# Minibinder variants against a Planctomycetota acyl-CoA thioesterase

The target is an acyl-CoA thioesterase from Planctomycetota, possibly one domain of it.

Target sequence: MGVVHHTVYPVWFEMGRTELLRSTGRNYRDLEAQGILLAVVRLEARYRAPARYDDLVTLRTTLRSAGHVKIEHDYELRRGDEVLAIGSTTLACLDREGRARPIPEGLFDSTTNPQPIHTARR

Starting binder sequence: GLPPLAVILTIRAPPPTAEERRKAAALYEAAKKSKDGLSINSVDFRIALAKVFQPELSDKQFANLKAFLEEEVAENGDEPSPIPDDDYVPLQ

Structure prediction before any mutation:
Amino acid sequence: MGVVHHTVYPVWFEMGRTELLRSTGRNYRDLEAQGILLAVVRLEARYRAPARYDDLVTLRTTLRSAGHVKIEHDYELRRGDEVLAIGSTTLACLDREGRARPIPEGLFDSTTNPQPIHTARR
Amino acid sequence: GLPPLAVILTIRAPPPTAEERRKAAALYEAAKKSKDGLSINSVDFRIALAKVFQPELSDKQFANLKAFLEEEVAENGDEPSPIPDDDYVPLQ
């Protein structure tokens, strides 16, 4: 029974921030069509314990801040009460040429929707 | 205050997909090529990260991003954050 390699955790972080944006009624594909690109320019992770094949884990993704051109997310990966990893990412908002641009106003505003329903993967 | 916007995903940890393996390998290689080995703030490492997660961007787009990041480093003079040894995602 194999151990999930910790370099997979940033891929799970990507899944989390993708769902967080979707929870506001938007998605990255539509932003790209509007000429708004988001690129990961910082990743920090603190590894505490491995996940193992067939573990049921939860990933909490939190919008820490949305500034002028940068978006910061925090991540917490758990197995039950045990923290497996914590992390953060910084995204830069870019125009079609790859130059920094202001984050669109209200990007993370949503109607008063409830938090997204938990979804088991696979 | 109001709680920050958050979502919770439940993941059944599978064997990694081919795409997940490719991204993990690319992250490992980017971390290995960082010249300072421990700095998560170096512009070279930040561009390597962007290439892993946004590989569809063009060389021109990455060059413009790099120029922005270089200007930020020059203005802020940021130093690498200290990272506890047992909590850091290593180059290896």

All structures here are modelled, and the effect of each mutation is inferred from computation rather than measured.

1. Mutating the binder's Ile8 to Val, Arg46 to Tyr and Tyr88 to Leu is predicted to weaken binding greatly. Val8, on the binder's strand, still touches target Arg60, and loop residue Leu88 reaches target His6. In helix 2, Tyr46 stays against target Val41 but lacks arginine's hydrogen bond to that backbone. This loss may outweigh the relief of removing a positive charge near target Arg42 and Lys70.

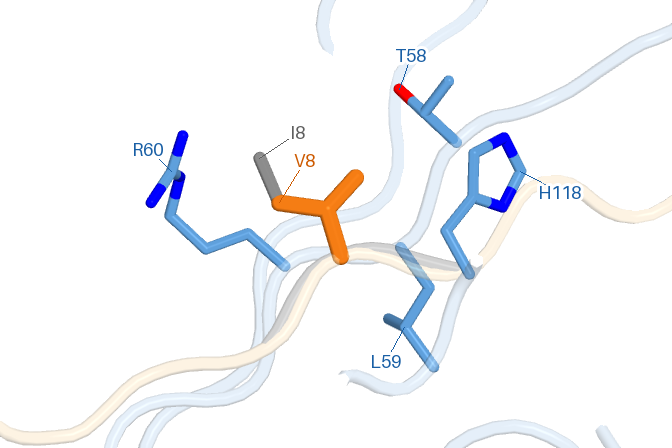
Ile8 to Val beside target Thr58, Leu59, Arg60 and His118, with the old side chain gray, the new one orange and target residues blue. Dashes in these pictures mark polar contacts in a single prediction; some don't hold up in repeat predictions, and the text doesn't count them.

2. The calculation strongly disfavors binder Glu20 to Met, Leu57 to Pro and Lys60 to Trp. In the parent, Glu20 (helix 1) touches target Val11, Lys60 (helix 3) pairs with target Glu97, and loop residue Leu57 only grazes the target. The variant cannot be placed reliably, so its contacts offer no explanation.

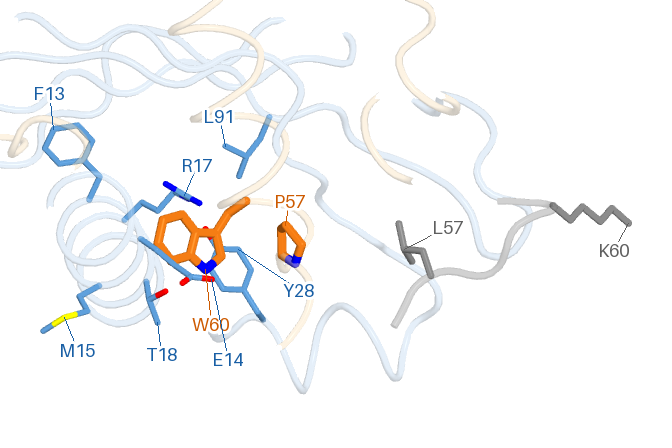
Lys60 to Trp and Leu57 to Pro, overlaid on the parent's pose, with target Phe13, Glu14, Met15, Arg17 and Tyr28.

3. Ala13 to Pro and Pro14 to Leu, in the loop after the binder's strand, are predicted to be helpful. Pro13 has no amide hydrogen and gives up a backbone hydrogen bond to target Asp55, but its ring adds target Val4, Tyr53 and Val57 to the existing Trp12 contact. Leu14 touches target Arg122, as proline did. Fuller nonpolar packing may contribute, and this variant becomes the parent.

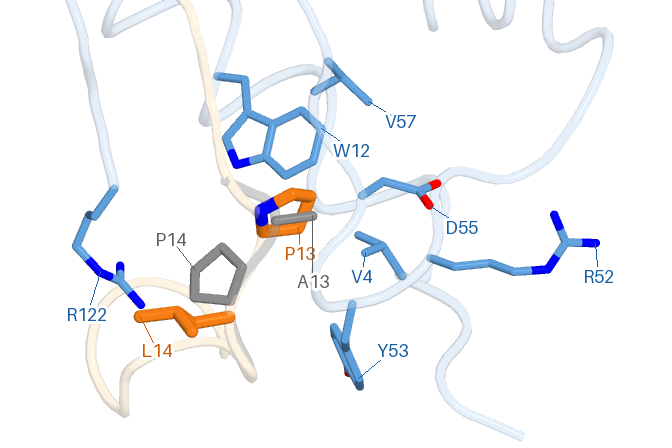
Ala13 to Pro and Pro14 to Leu with target Val4, Trp12, Tyr53, Asp55, Val57 and Arg122.

4. Binder Val7 to Asn with Gln61 to Leu is predicted to weaken binding. On the strand, Asn7 trades contact with target Glu19 and Ile117 for a hydrogen bond to the target's Gly16 backbone. In helix 3, Leu61 cannot make glutamine's hydrogen bond to the target's Arg96 backbone. Either change could be responsible.

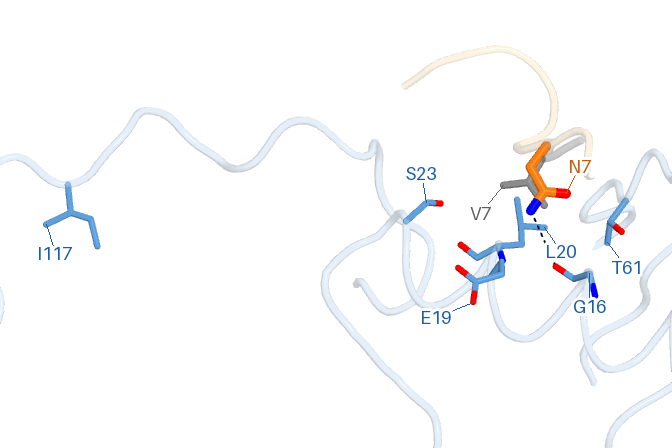
Val7 to Asn with target Gly16, Glu19, Leu20, Thr61 and Ile117.

5. Changing binder Ala6 to Gln, Pro82 to Leu and Gln92 to Tyr is predicted to be harmless. Gln6 adds a hydrogen bond from the strand to target Arg60. In the binder's tail, Leu82 loses target Arg64, neighboring Ser81 loses its hydrogen bond to target Glu44, and position 92 remains unengaged. Gains and losses may cancel, and the parent is kept.

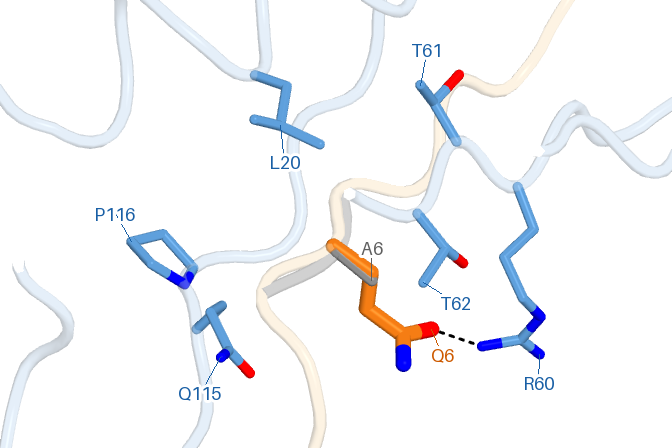
Ala6 to Gln with target Arg60, Thr61 and Thr62.

6. The calculation is indifferent to binder Leu5 to Met with Ala24 to Arg. Just before the strand, Met5 swaps target Leu20 for Thr24 while keeping target Leu63 and Phe108, so this greasy patch seems to accept either side chain. Arg24, in helix 1, adds a hydrogen bond to target Thr7 without evident benefit. Neither is retained.

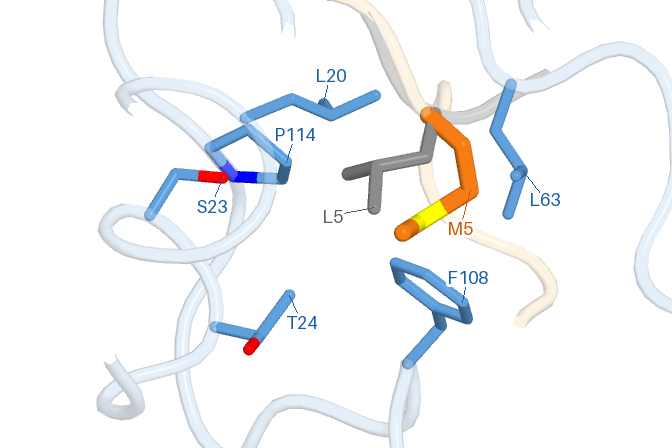
Leu5 to Met with target Leu20, Thr24, Leu63 and Phe108.

7. Binder Pro13 to Lys with Leu49 to Phe is predicted to be very harmful. Lys13 regains the backbone bond to target Asp55, but leaves target Val4 and Val57 and brings its charge near target Arg52. In helix 2, Leu49 touches target Val40, Arg42 and Leu43, whereas Phe49 keeps only the last. The charge or a poorly fitting ring could be the cause.

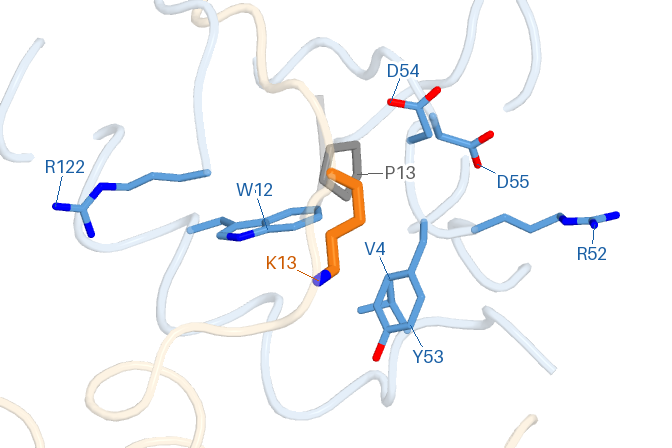
Pro13 to Lys with target Val4, Trp12, Arg52, Tyr53 and Asp55.

8. Binder Ile8 to Thr, Leu38 to Pro and Val73 to Ala leave predicted binding about the same. Thr8 only brushes target Arg60 and loses a backbone bond to target Ile117, suggesting that these contacts are dispensable. Positions 38 (a loop) and 73 (helix 3) make no lasting target contact before or after. The parent stands.

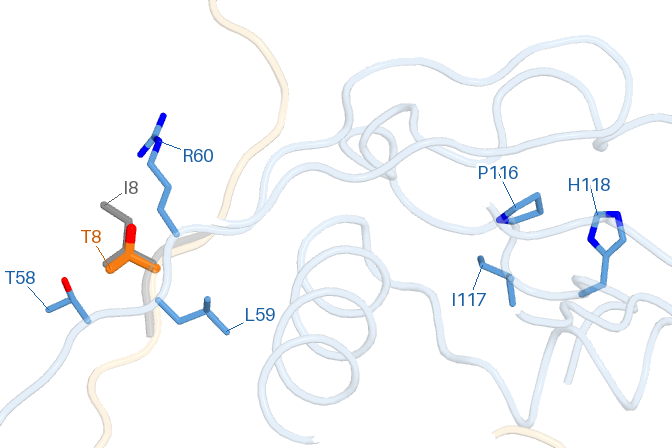
Ile8 to Thr with target Thr58, Leu59, Arg60 and Ile117.

9. Binder Val7 to Asn with Leu27 to Gln is disfavored by the calculation. Asn7 makes the same trade as in variant 4. Gln27, in helix 1, still meets target Pro10, but a polar amide may suit that nonpolar ring less well than leucine. Binder Lys60 also loses its salt bridge to target Glu97.

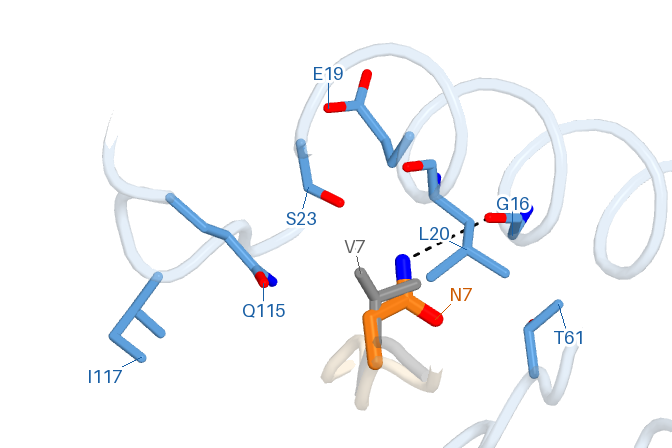
Val7 to Asn with target Gly16, Glu19, Leu20, Ser23 and Thr61.

10. Ser81 to Asp and Val89 to Gln, both in the binder's tail, are predicted to be harmless. Asp81 drops serine's hydrogen bond to target Glu44, as expected between two acidic groups, and position 89 only skims target Ala45 and Tyr47 either way. These contacts appear to matter little, and the parent is unchanged.

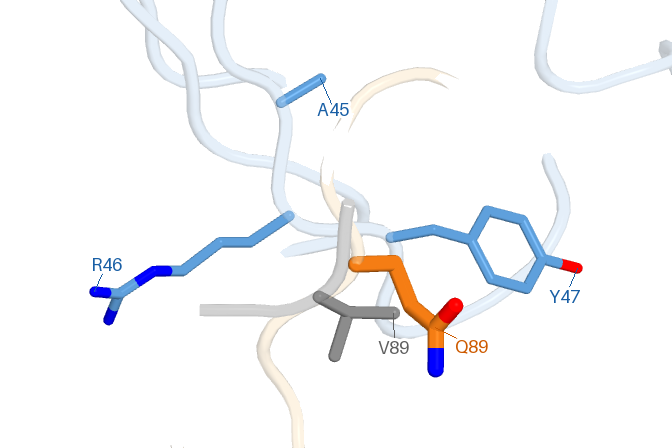
Val89 to Gln with target Ala45, Arg46 and Tyr47.

11. Binder Ile8 to Thr, Ala30 to Ile and Leu38 to Pro are predicted to strengthen binding. Thr8 again loosens its hold on target Arg60, while Ile30 (helix 1) and Pro38 make no steady contact. Elsewhere, binder Glu20, Leu49 and Pro84 gain target Val11, Val41 and Glu44, respectively, and a few contacts disappear. Comparison with variant 8 points to Ile30 or to keeping Val73, but the contacts do not explain the gain. This variant becomes the parent.

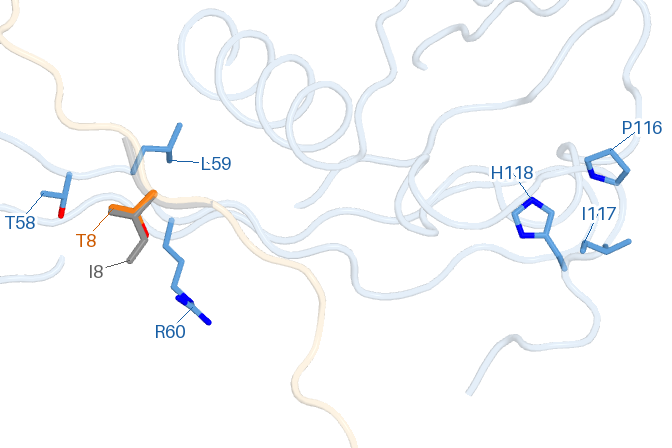
Ile8 to Thr with target Thr58, Arg60, Pro116, Ile117 and His118.

12. A large weakening of binding is predicted for binder Val7 to Ala, Arg12 to Ala and Ala50 to His. Ala7 loses target Glu19, and Ala12, in the following loop, loses target Asp54. In helix 2, Ala50 bonds backbone to backbone with target Val40. His50 still hydrogen-bonds to that backbone and reaches target Ala39, but binder Leu49 slips off target Val41. Crowding here and thinner packing around the strand are both plausible causes.

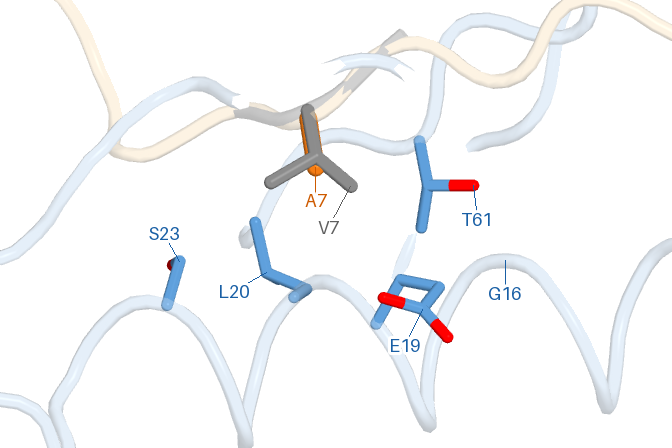
Val7 to Ala with target Gly16, Glu19, Leu20 and Thr61.

13. Binder Leu27 to Lys, Arg46 to Thr and Tyr88 to Trp are strongly disfavored by the calculation. Lys27 nearly leaves target Pro10, while Trp88 keeps target His6 and adds target Tyr47. Thr46 lacks the hydrogen bond to the target's Val41 backbone, and binder Ala50 loses its bond to target Val40. As in variant 1, replacing arginine may loosen helix 2, though neither variant tests this alone.

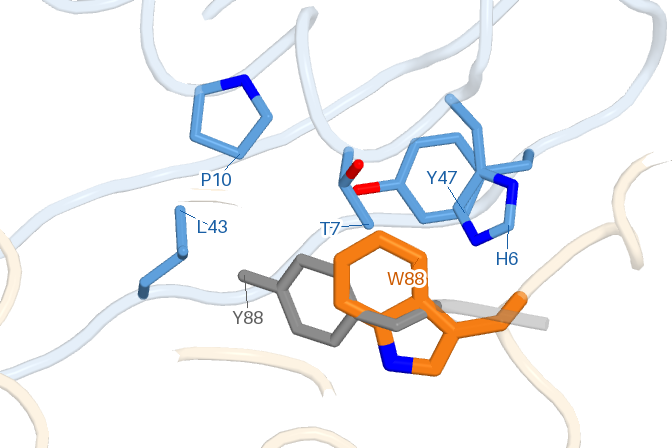
Tyr88 to Trp with target His6, Thr7, Pro10, Leu43 and Tyr47.

14. Binder Val7 to Asn with Gln54 to Ala is predicted to be harmless. Asn7 again bonds to the target's Gly16 backbone. Ala54, just past helix 2, gives up target Leu38, Ala39 and a hydrogen bond to target Val40. Since Asn7 is tolerated here, the losses in variants 4 and 9 may stem from its partner mutations or the earlier parent. Neither change is kept.

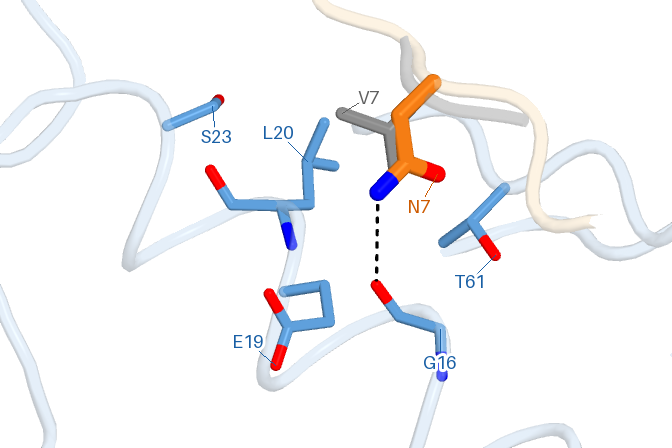
Val7 to Asn with target Gly16, Glu19, Leu20, Ser23 and Thr61.

15. The calculation neither favors nor disfavors binder Pro13 to Ala, Val89 to Ile and Pro90 to Leu. Ala13 loses target Val4 and Tyr53 but restores the backbone bond to target Asp55. In the tail, positions 89 and 90 shift from target His6 toward Tyr47. Proline therefore seems optional at position 13, and cannot take sole credit for variant 3. The parent stays.

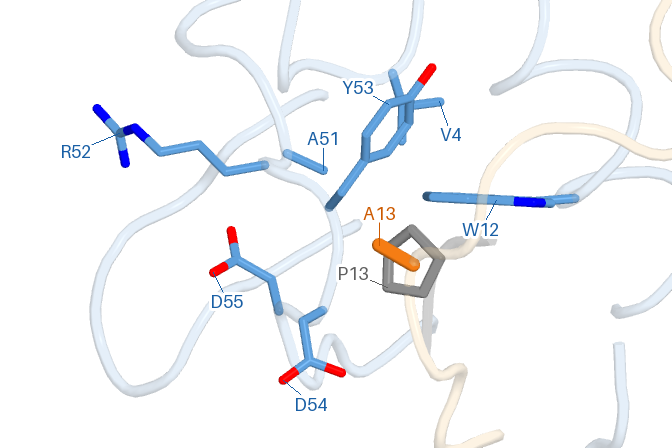
Pro13 to Ala with target Val4, Trp12, Tyr53, Asp54 and Asp55.

16. Binder Leu9 to Tyr with Asp87 to Lys has no appreciable effect on predicted binding. On the strand, Tyr9 preserves contact with target Met15 and Glu19 and the backbone bond to target Leu59, so a ring apparently fits. Lys87 breaks the tail's salt bridge to target Arg46 at no evident cost. The parent is retained.

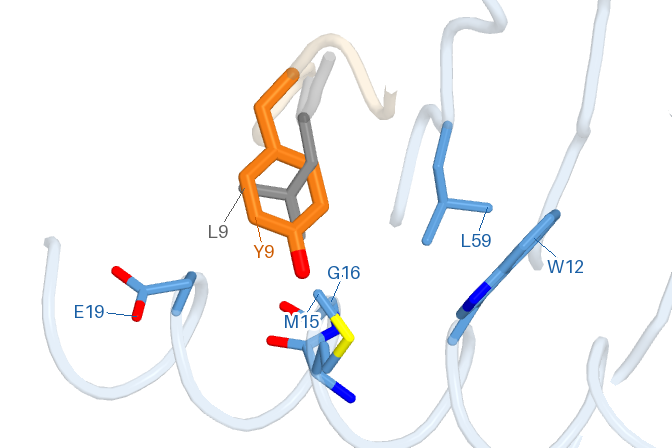
Leu9 to Tyr with target Trp12, Met15, Gly16, Glu19 and Leu59.

The best design is variant 11, carrying Ile8 to Thr, Ala13 to Pro, Pro14 to Leu, Ala30 to Ile and Leu38 to Pro. It has a confidently modelled interface and is predicted to bind far more strongly than the starting binder.

Final binder sequence: GLPPLAVTLTIRPLPPTAEERRKAAALYEIAKKSKDGPSINSVDFRIALAKVFQPELSDKQFANLKAFLEEEVAENGDEPSPIPDDDYVPLQ

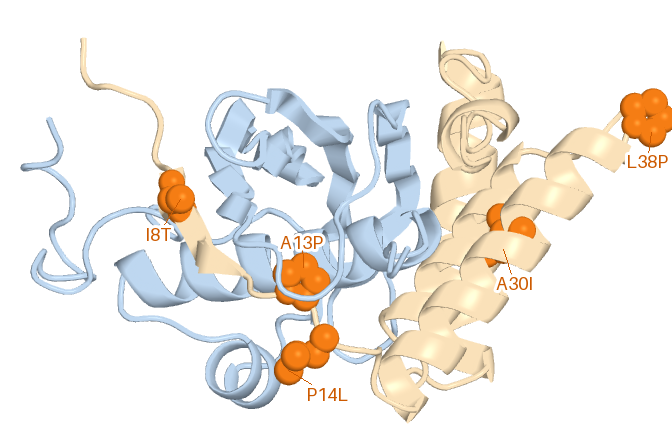
The final complex, with the target pale blue, the binder pale orange and side chains that differ from the start as orange spheres.

The predictions favor a binder whose strand pairs with the target's backbone at Val57, Leu59 and Thr61, with hydrophobic side chains at binder positions 5, 9 and 11 against target Leu20, Met15 and Trp12. Position 5 accepts Leu or Met, position 9 Leu or Tyr, and position 13 a compact Pro or Ala. On the binder's helices, the favored design keeps Leu27 and Phe53 against target Pro10, and Arg46, Leu49 and a small Ala50 along target Val40 to Leu43. Binder Gln61 and Asn64 hydrogen-bond to the backbone of target Arg96 and Glu97, while binder Leu65 and Leu69 cover target Val41. The binder's tail is comparatively forgiving.

The predictions argue against replacing binder Arg46 or Gln61, adding bulk at 49 or 50, and placing Lys at 13 or a polar residue at 27. The combination of Met20, Pro57 and Trp60 is also disfavored. Each caution comes from variants with several mutations, so the share of any single one remains uncertain.